# A nanobody against the lasso peptide biosynthesis B2 protein

Target, the lasso peptide biosynthesis B2 protein from Isoptericola: MSGADVARRAARRLGRVPVALGAAGRVLAAEALLRTTRLPTMARLMGTPLASRDDAASAVAGPLDLSDAEARRMRAVGRVLRLSPFGSTCLRRALCAGHALRRRGPRLVVGVAKRDGVVSAHAWLVVDGVNLDPDGSVEFLPLSLGEGSVTA

Starting nanobody, numbered sequentially along the chain: QVQLQESGGGLVQAGGSLRLSCAASGRTFSIFGTGWFRQAPGKEREFVAAINRRGNSTYDADSVKGRFAISRDNAKNTVYLQMNSLKPEDTAVYYCAANLFFSLPLKAELYDYWGQGTQVTVSS

Structure prediction before any mutation:
């Protein structure tokens, strides 16, 4: 094991600290907003406004090509949420992930499904027409507020 | 807290086929999206294929498209990589990886759980 190898490992570890602190800040901001604002406002303030019904319906399952920096921010969000005393709910993941990707123009989707009398709800992101939900082929019915309103 | 174990690697002639298996213990595989990566000596780990947790959406790297197929059998708690038309450049250690958060992540950094790897060697 050379000194250069040790230095490279140390540098990679030091590069993780700012990204981890950023993720912690996102988690705290999302939690504060969850306690103080309504969903459309908190989504907008996190940089991932609610999707229109058309945007949600037209999104497809598939890969999203993330830059190395984007991937590191997304991993840090996931890790911090798993350790968070607030829990790693789908809404918290979507809000924090949306903020981490906010320059890509993400949209937040909330949907419901009813199967055998059981209602379930889920929140996920759409980025560049791609569903980031691991179950992107599950047919949740998107909830939409004011989407498609026609002015008569 | 899932442990992944790959199997099915070995030595094969160019043009031959192998099927790799990835078995999960500790948690059921049906809650994970799963990917295969490979690493040749002196090279960085490379994405091979991914499958979502339900098994109805897959994505293959261009270098293996049409030759490799990822699949899953959630009842057997196992994910497979069928490798056909193998070439010497496919020689590598193959790793299974799992994630909870993303549909089909292409970057190794997005996978939280990893197996120890299985060697695949393709002779000319």
């Amino acid at each position: 094991m050379s000194g250069a190898d040790v230095a490279r490992r140390a540098a990679r570890r030091l590069g993780r600290v700012p990204v981890a602190l950023g993720a912690a800040g996102r988690v705290l901001a999302a939690e504060a907003l969850l306690r103080t604002t309504r969903l459309p406002t908190m989504a907008r303030l996190m940089g991932t406004p609610l999707a229109s019904r058309d945007d949600a319906a037209s999104a497809v399952a598939g890969p999203l090509d993330l830059s190395d920096a984007e991937a590191r921010r997304m991993r840090a969000v996931g890790r911090v949420l798993r350790l968070s005393p607030f829990g790693s709910t789908c809404l918290r993941r979507a809000l924090c992930a949306g903020h981490a990707l906010r320059r890509r123009g993400p949209r937040l989707v909330v949907g419901v499904a009813k199967r055998d009398g059981v209602v379930s709800a889920h929140a996920w992101l759409v980025v560049d027409g791609v569903n980031l939900d691991p179950d992107g082929s599950v047919e949740f019915l998107p909830l939409s507020l004011g989407e498609g309103s026609v002015t008569a | 807290q899932v442990q992944l174990q790959e199997s099915g690697g070995g030595l094969v002639q160019a043009g031959g086929s192998l099927r790799l298996s990835c078995a999960a213990s500790g948690r059921t595989f049906s809650i994970f999206g799963t990917g295969w990566f490979r690493q040749a000596p002196g090279k960085e780990r490379e994405f091979v294929a991914a499958i979502n947790r339900r098994g109805n959406s897959t994505y293959d790297a261009d270098s293996v498209k049409g030759r490799f197929a990822i699949s899953r059998d959630n009842a057997k708690n196992t994910v497979y990589l069928q490798m056909n038309s193998l070439k010497p450049e496919d020689t590598a250690v193959y790793y299974c990886a799992a994630n909870l958060f993303f549909s089909l992540p292409l970057k190794a950094e997005l996978y939280d759980y990893w197996g120890q790897g299985t060697q695949v060697t393709v002779s000319s």

All structures and binding effects described here are computed predictions, not experimental measurements.

## CDR2 and the middle of CDR3

Trial 1 makes Y59->F in the binder's CDR2 and L104->H in its CDR3. Engineered into the starting design, these mutations preserve predicted binding. Neither version can be placed reliably on the target, so there are no contacts to interpret. The starting design remains the incumbent, the best design so far.

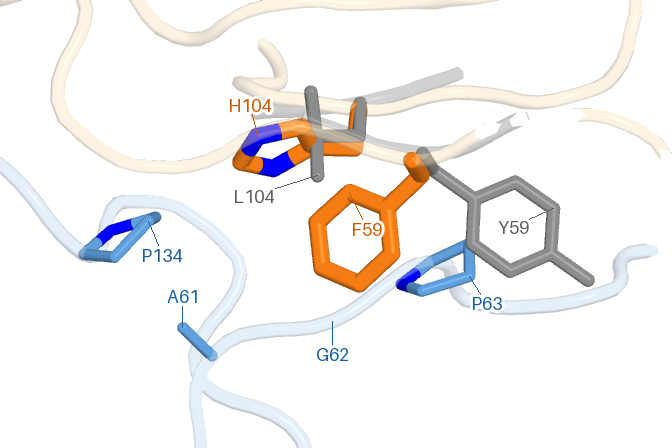
Binder mutations Y59->F and L104->H, with old side chains in gray, new ones in orange and target A61, G62, P63 and P134 in blue. Dashes in these pictures mark polar contacts in a single prediction; the text follows the consensus of the predictions, so the two can differ.

In trial 2, the CDR3 variant with P105->F and L106->T is predicted to bind more strongly than the incumbent. The binder now takes a defined position, with F105 against target L66 and M74, and T106 against target P63. An aromatic ring plausibly suits that hydrophobic patch, although neither mutation is tested alone. Both are carried forward.

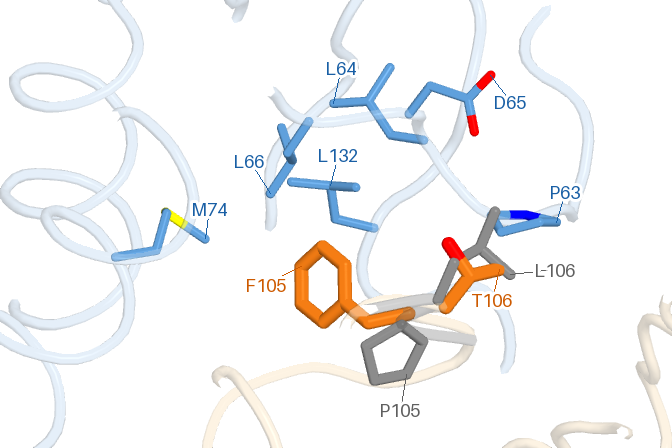
Binder P105->F and L106->T with target P63, L66 and M74.

Trial 3 pairs L104->R with Y113->W, both in CDR3, and is expected to bind worse than the incumbent. Beforehand, binder L104 rests on target A61 and binder Y113 grazes target R82; afterwards, the placement is uncertain. Arginine may be a poor partner for a small nonpolar residue, but the bulkier tryptophan could also be responsible.

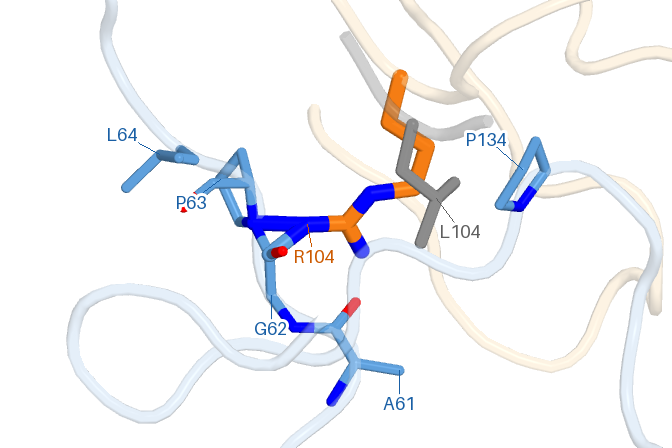
Binder L104->R with target A61, G62, P63, L64 and P134.

In trial 4, given R53->L and S57->W in CDR2, predicted binding stays level. Binder R53 forms salt bridges with target D133 and D135 and a backbone hydrogen bond to D135, whereas leucine only brushes D135. Binder S57 hardly reaches target A61 and P134, while tryptophan lies against A61, S137 and V138 and hydrogen-bonds to S137. The added packing may offset the lost charge pairing. Neither mutation is kept.

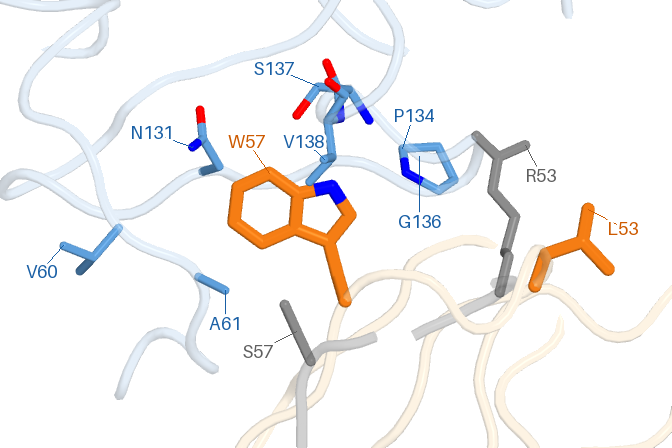
Binder R53->L and S57->W with target A61, P134, S137 and V138.

## The surfaces around target M74 and D135

As a result of L110->R in trial 5, predicted affinity decreases sharply. Binder L110, in CDR3, sits against A71, M74 and R75 on a target helix, and with arginine there the binder has no reliable placement. The likely reason is that a long, positively charged side chain fits badly on a nonpolar patch beside target R75.

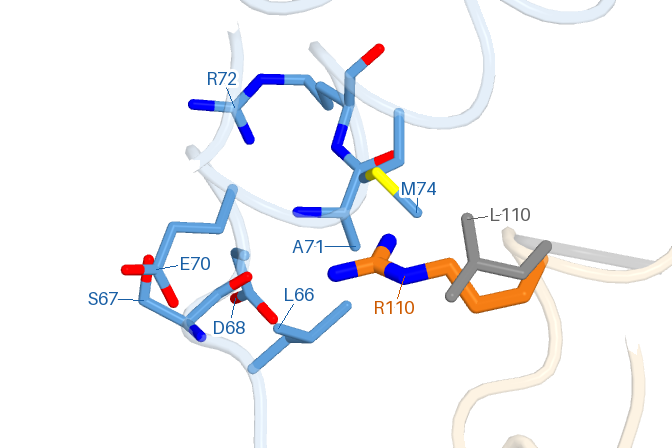
Binder L110->R, laid onto the earlier design's pose, with target L66, A71, R72 and M74.

For trial 6, with F102->L and T106->D in CDR3, the prediction is weaker binding than the incumbent's. Binder F102 lies against target M74, A97 and L132, and binder T106 against target P63, but the variant settles into no clear position. Losing the ring on a hydrophobic surface could explain this, as could putting a charge beside the proline.

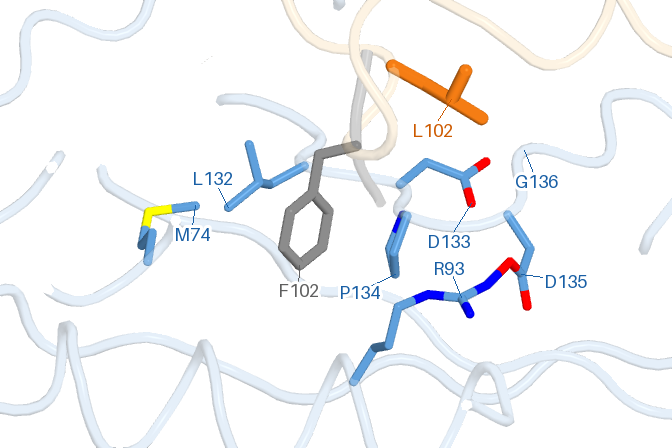
Binder F102->L with target M74, R93, L132 and D133.

In trial 7, the CDR2 mutation R54->L preserves modelled binding when built into the incumbent. Binder R54 makes a salt bridge with target E139 and a backbone hydrogen bond to D135, but also lies near the positive charge of target R115. Leucine simply rests against D135 and E139, so lost attraction and relieved repulsion may cancel. The incumbent stays.

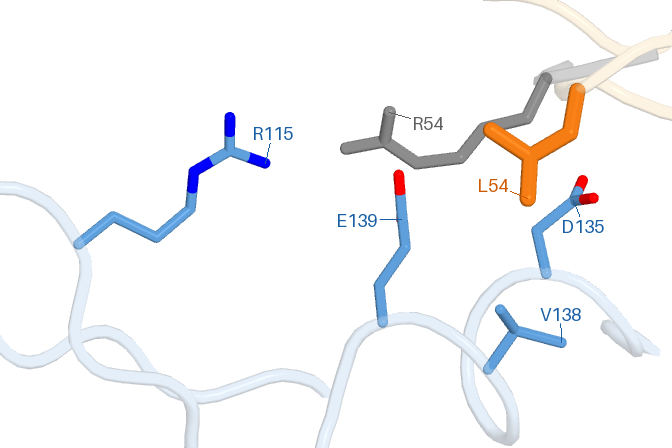
Binder R54->L with target R115, D135, V138 and E139.

Trial 8 combines R54->S with L110->V, and in the model this variant seems to bind more strongly than the incumbent. Binder S54 sheds arginine's charge, keeps the backbone hydrogen bond to target D135 and adds further hydrogen bonding to it. Binder V110 only skims target L66, A71, M74 and R75, where leucine pressed against the helix.

Nearby, binder F101 replaces F102 on target M74, while binder S103 and T106 gain hydrogen bonds to the target's L132 backbone and D65, respectively. The smaller valine may let CDR3 settle differently, but its share cannot be separated from the serine's. Both mutations are carried forward.

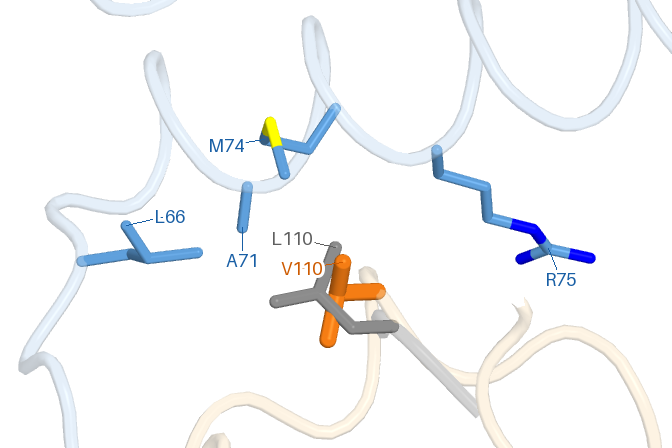
Binder L110->V with target L66, A71, M74 and R75.

## The target's P63 loop and the adjoining helix

Trial 9 makes Y59->K in CDR2 and is predicted to bind far worse than the incumbent. Both side chains contact target P63, so the local contacts do not explain the size of the drop. Elsewhere, the new hydrogen bonds of binder S103 and T106 are rearranged or lost, and binder D112 loses its salt bridge with target R79. An aromatic ring may support this arrangement better than a flexible, charged lysine.

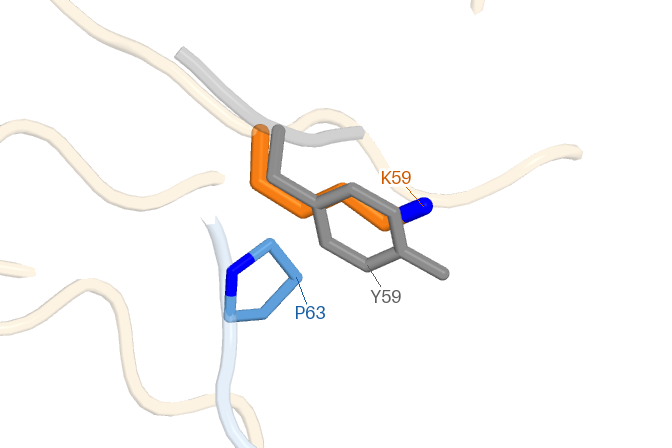
Binder Y59->K with target P63.

In trial 10, given F102->Y and V110->F, computed binding drops. Binder residue 102 moves from target R93 to M74 and L132, and the new F110 also leans on M74. Meanwhile, binder F101 loses its hold on target M74 and V77. The larger side chains may crowd it out, though which matters more is unresolved.

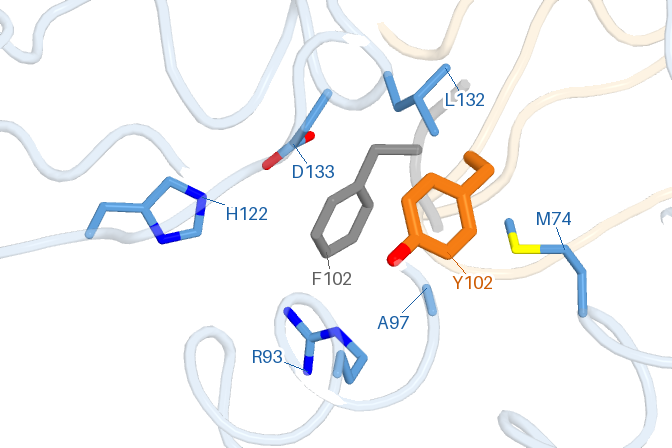
Binder F102->Y with target M74, R93, H122 and L132.

With F101->V and K107->V in trial 11, predicted affinity decreases greatly. In the incumbent's CDR3, F101 nestles among target M74, V77, G78, R93 and A97, while K107 runs along target L66, S67 and A71 and forms a salt bridge with D68. The variant cannot be placed with confidence. Valine probably lacks the reach for either role and cannot pair with an aspartate, so either mutation could be costly.

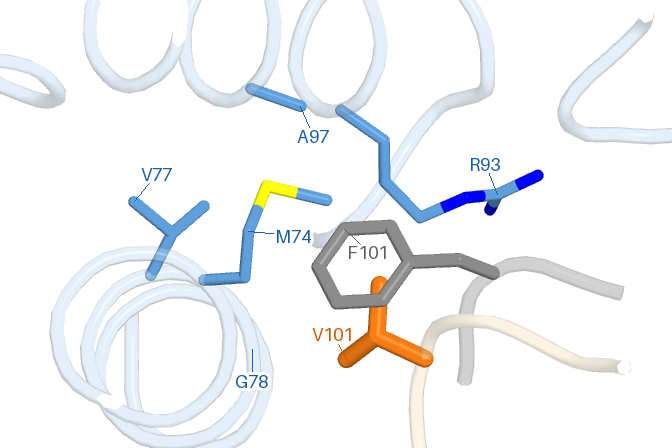
Binder F101->V with target M74, V77, G78, R93 and A97.

For L104->V in trial 12, the prediction is unchanged binding. Binder L104 touches target G62 and P63 and shares a main-chain hydrogen bond with L64, whereas valine retains only the P63 contact. Binder Y59 spreads onto target A61 and G62, which may compensate. The incumbent keeps its leucine.

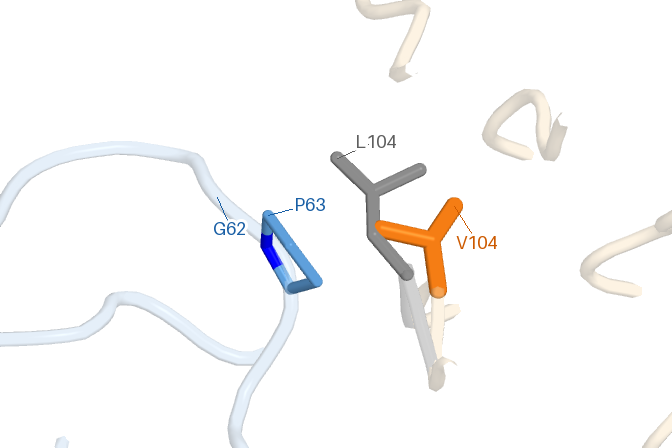
Binder L104->V with target G62 and P63.

## The flanks of CDR3 and the target's helical arginines

Engineered into the incumbent in trial 13, D112->L tightens predicted binding. Binder D112 forms salt bridges with target R75, R79 and R82, and leucine trades these for packing against R75, G78 and R79. Binder E109 also gains packing and a backbone hydrogen bond with target R75, and binder F102 reaches target H122.

Exposed salt bridges often contribute little, because the charges must give up water to pair. Leucine may gain more by covering the glycine and the nonpolar stems of the arginines. The mutation is carried forward.

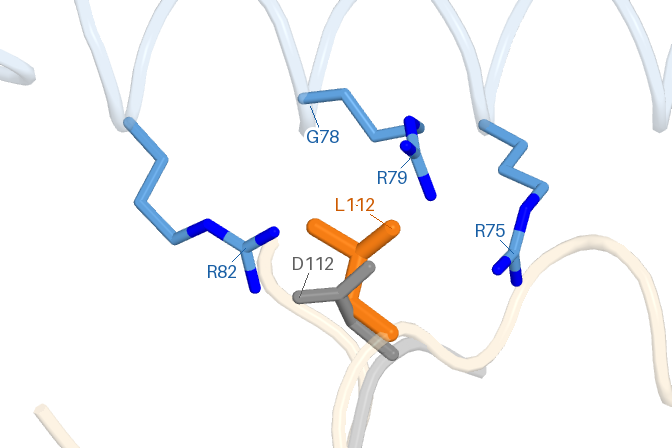
Binder D112->L with target R75, G78, R79 and R82.

Trial 14 introduces L100->W and V110->L and is expected to bind worse than the incumbent. Binder L100 touches target G78 and makes a backbone hydrogen bond to R93, whereas tryptophan lies against R82, S88 and R93. Leucine at binder position 110 adds target M74 to valine's contact with A71. In CDR2, R53 loses its salt bridge with target E139 and N56 its hydrogen bond to target D135, suggesting that extra bulk at one or both sites shifts the binder.

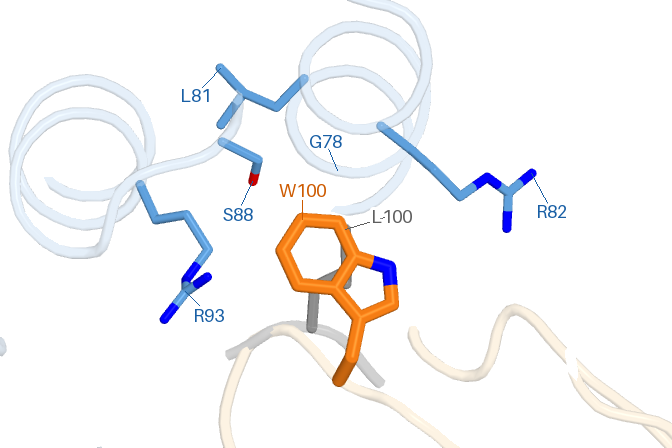
Binder L100->W with target G78, R82, S88 and R93.

In trial 15, given F101->N and Y113->T, modelled binding drops. Binder F101 contacts target M74, V77 and A97, but asparagine finds no lasting partner. Binder Y113 rests on target R82, which threonine scarcely reaches, and binder R53 also loses its salt bridges. A small polar residue seems ill suited to the hydrophobic site of F101, although the lost tyrosine may contribute too.

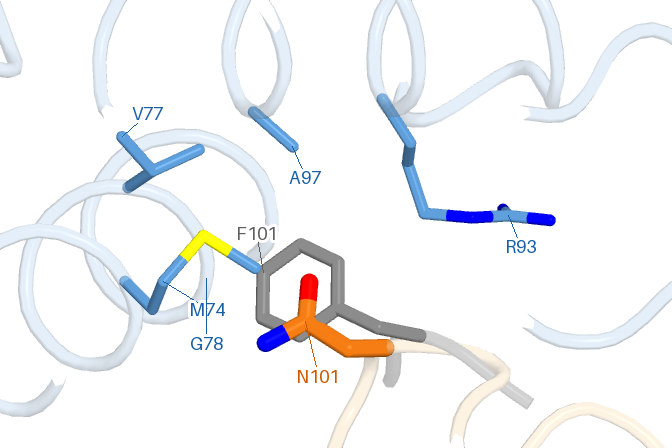
Binder F101->N with target M74, V77, G78, R93 and A97.

As a result of L100->E and K107->F in trial 16, predicted affinity decreases. Binder E100 exchanges leucine's contacts for a salt bridge with target R93. Binder F107 lies on target D65, L66 and A71 but lacks lysine's salt bridge with D68. Binder F101 also comes away from target M74 and V77. The new charge pair apparently fails to repay these losses, which cannot be assigned to one mutation.

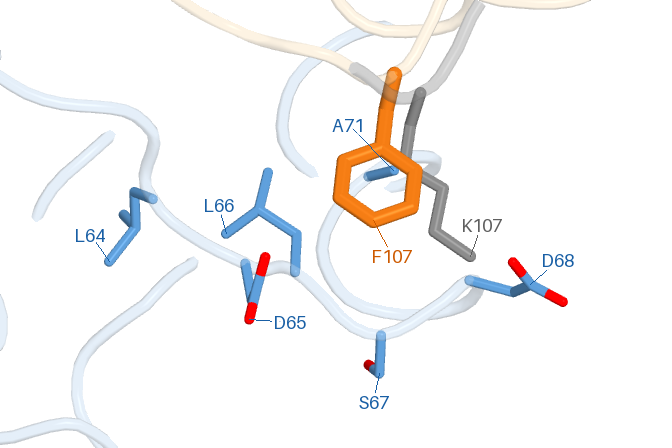
Binder K107->F with target D65, L66, D68 and A71.

## The whole interface

The best design overall comes from trial 13 and carries R54->S, P105->F, L106->T, L110->V and D112->L. It is predicted to bind far better than the starting nanobody, with moderate confidence in the modelled interface.

Final nanobody: QVQLQESGGGLVQAGGSLRLSCAASGRTFSIFGTGWFRQAPGKEREFVAAINRSGNSTYDADSVKGRFAISRDNAKNTVYLQMNSLKPEDTAVYYCAANLFFSLFTKAEVYLYWGQGTQVTVSS

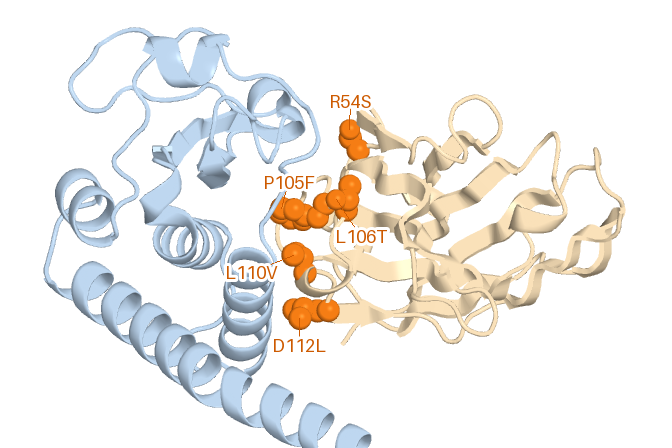
The final complex, with the target in pale blue, the binder in pale orange and side chains that differ from the start as orange spheres.

The predictions favor a largely hydrophobic CDR3 with aromatic side chains at its center. Binder F101 covers target M74, V77 and A97, F102 meets target R93, H122 and D133, and F105 covers target L64 and L66. Along the helix, they favor moderate aliphatic side chains at binder L100, V110 and L112, with leucine at 112 preferred to aspartate despite the surrounding arginines. Binder K107 supplies a positive charge for target D68, and the rings of binder Y59 and Y113 rest on target P63 and R82, respectively.

At the target's acidic patch, the favored CDR2 is polar: binder R53 pairs with target D133 and E139, while binder S54 and N56 hydrogen-bond to target D135. There is some latitude here, since R54->L and the pair R53->L and S57->W leave predicted binding level, as does L104->V in CDR3.

The clearest things to avoid in the binder are lysine at 59 and arginine at 110, each tested alone. Paired mutations argue more tentatively against replacing F101, F102 or K107, adding bulk at 100 or 110, and introducing charge at 100, 104 or 106.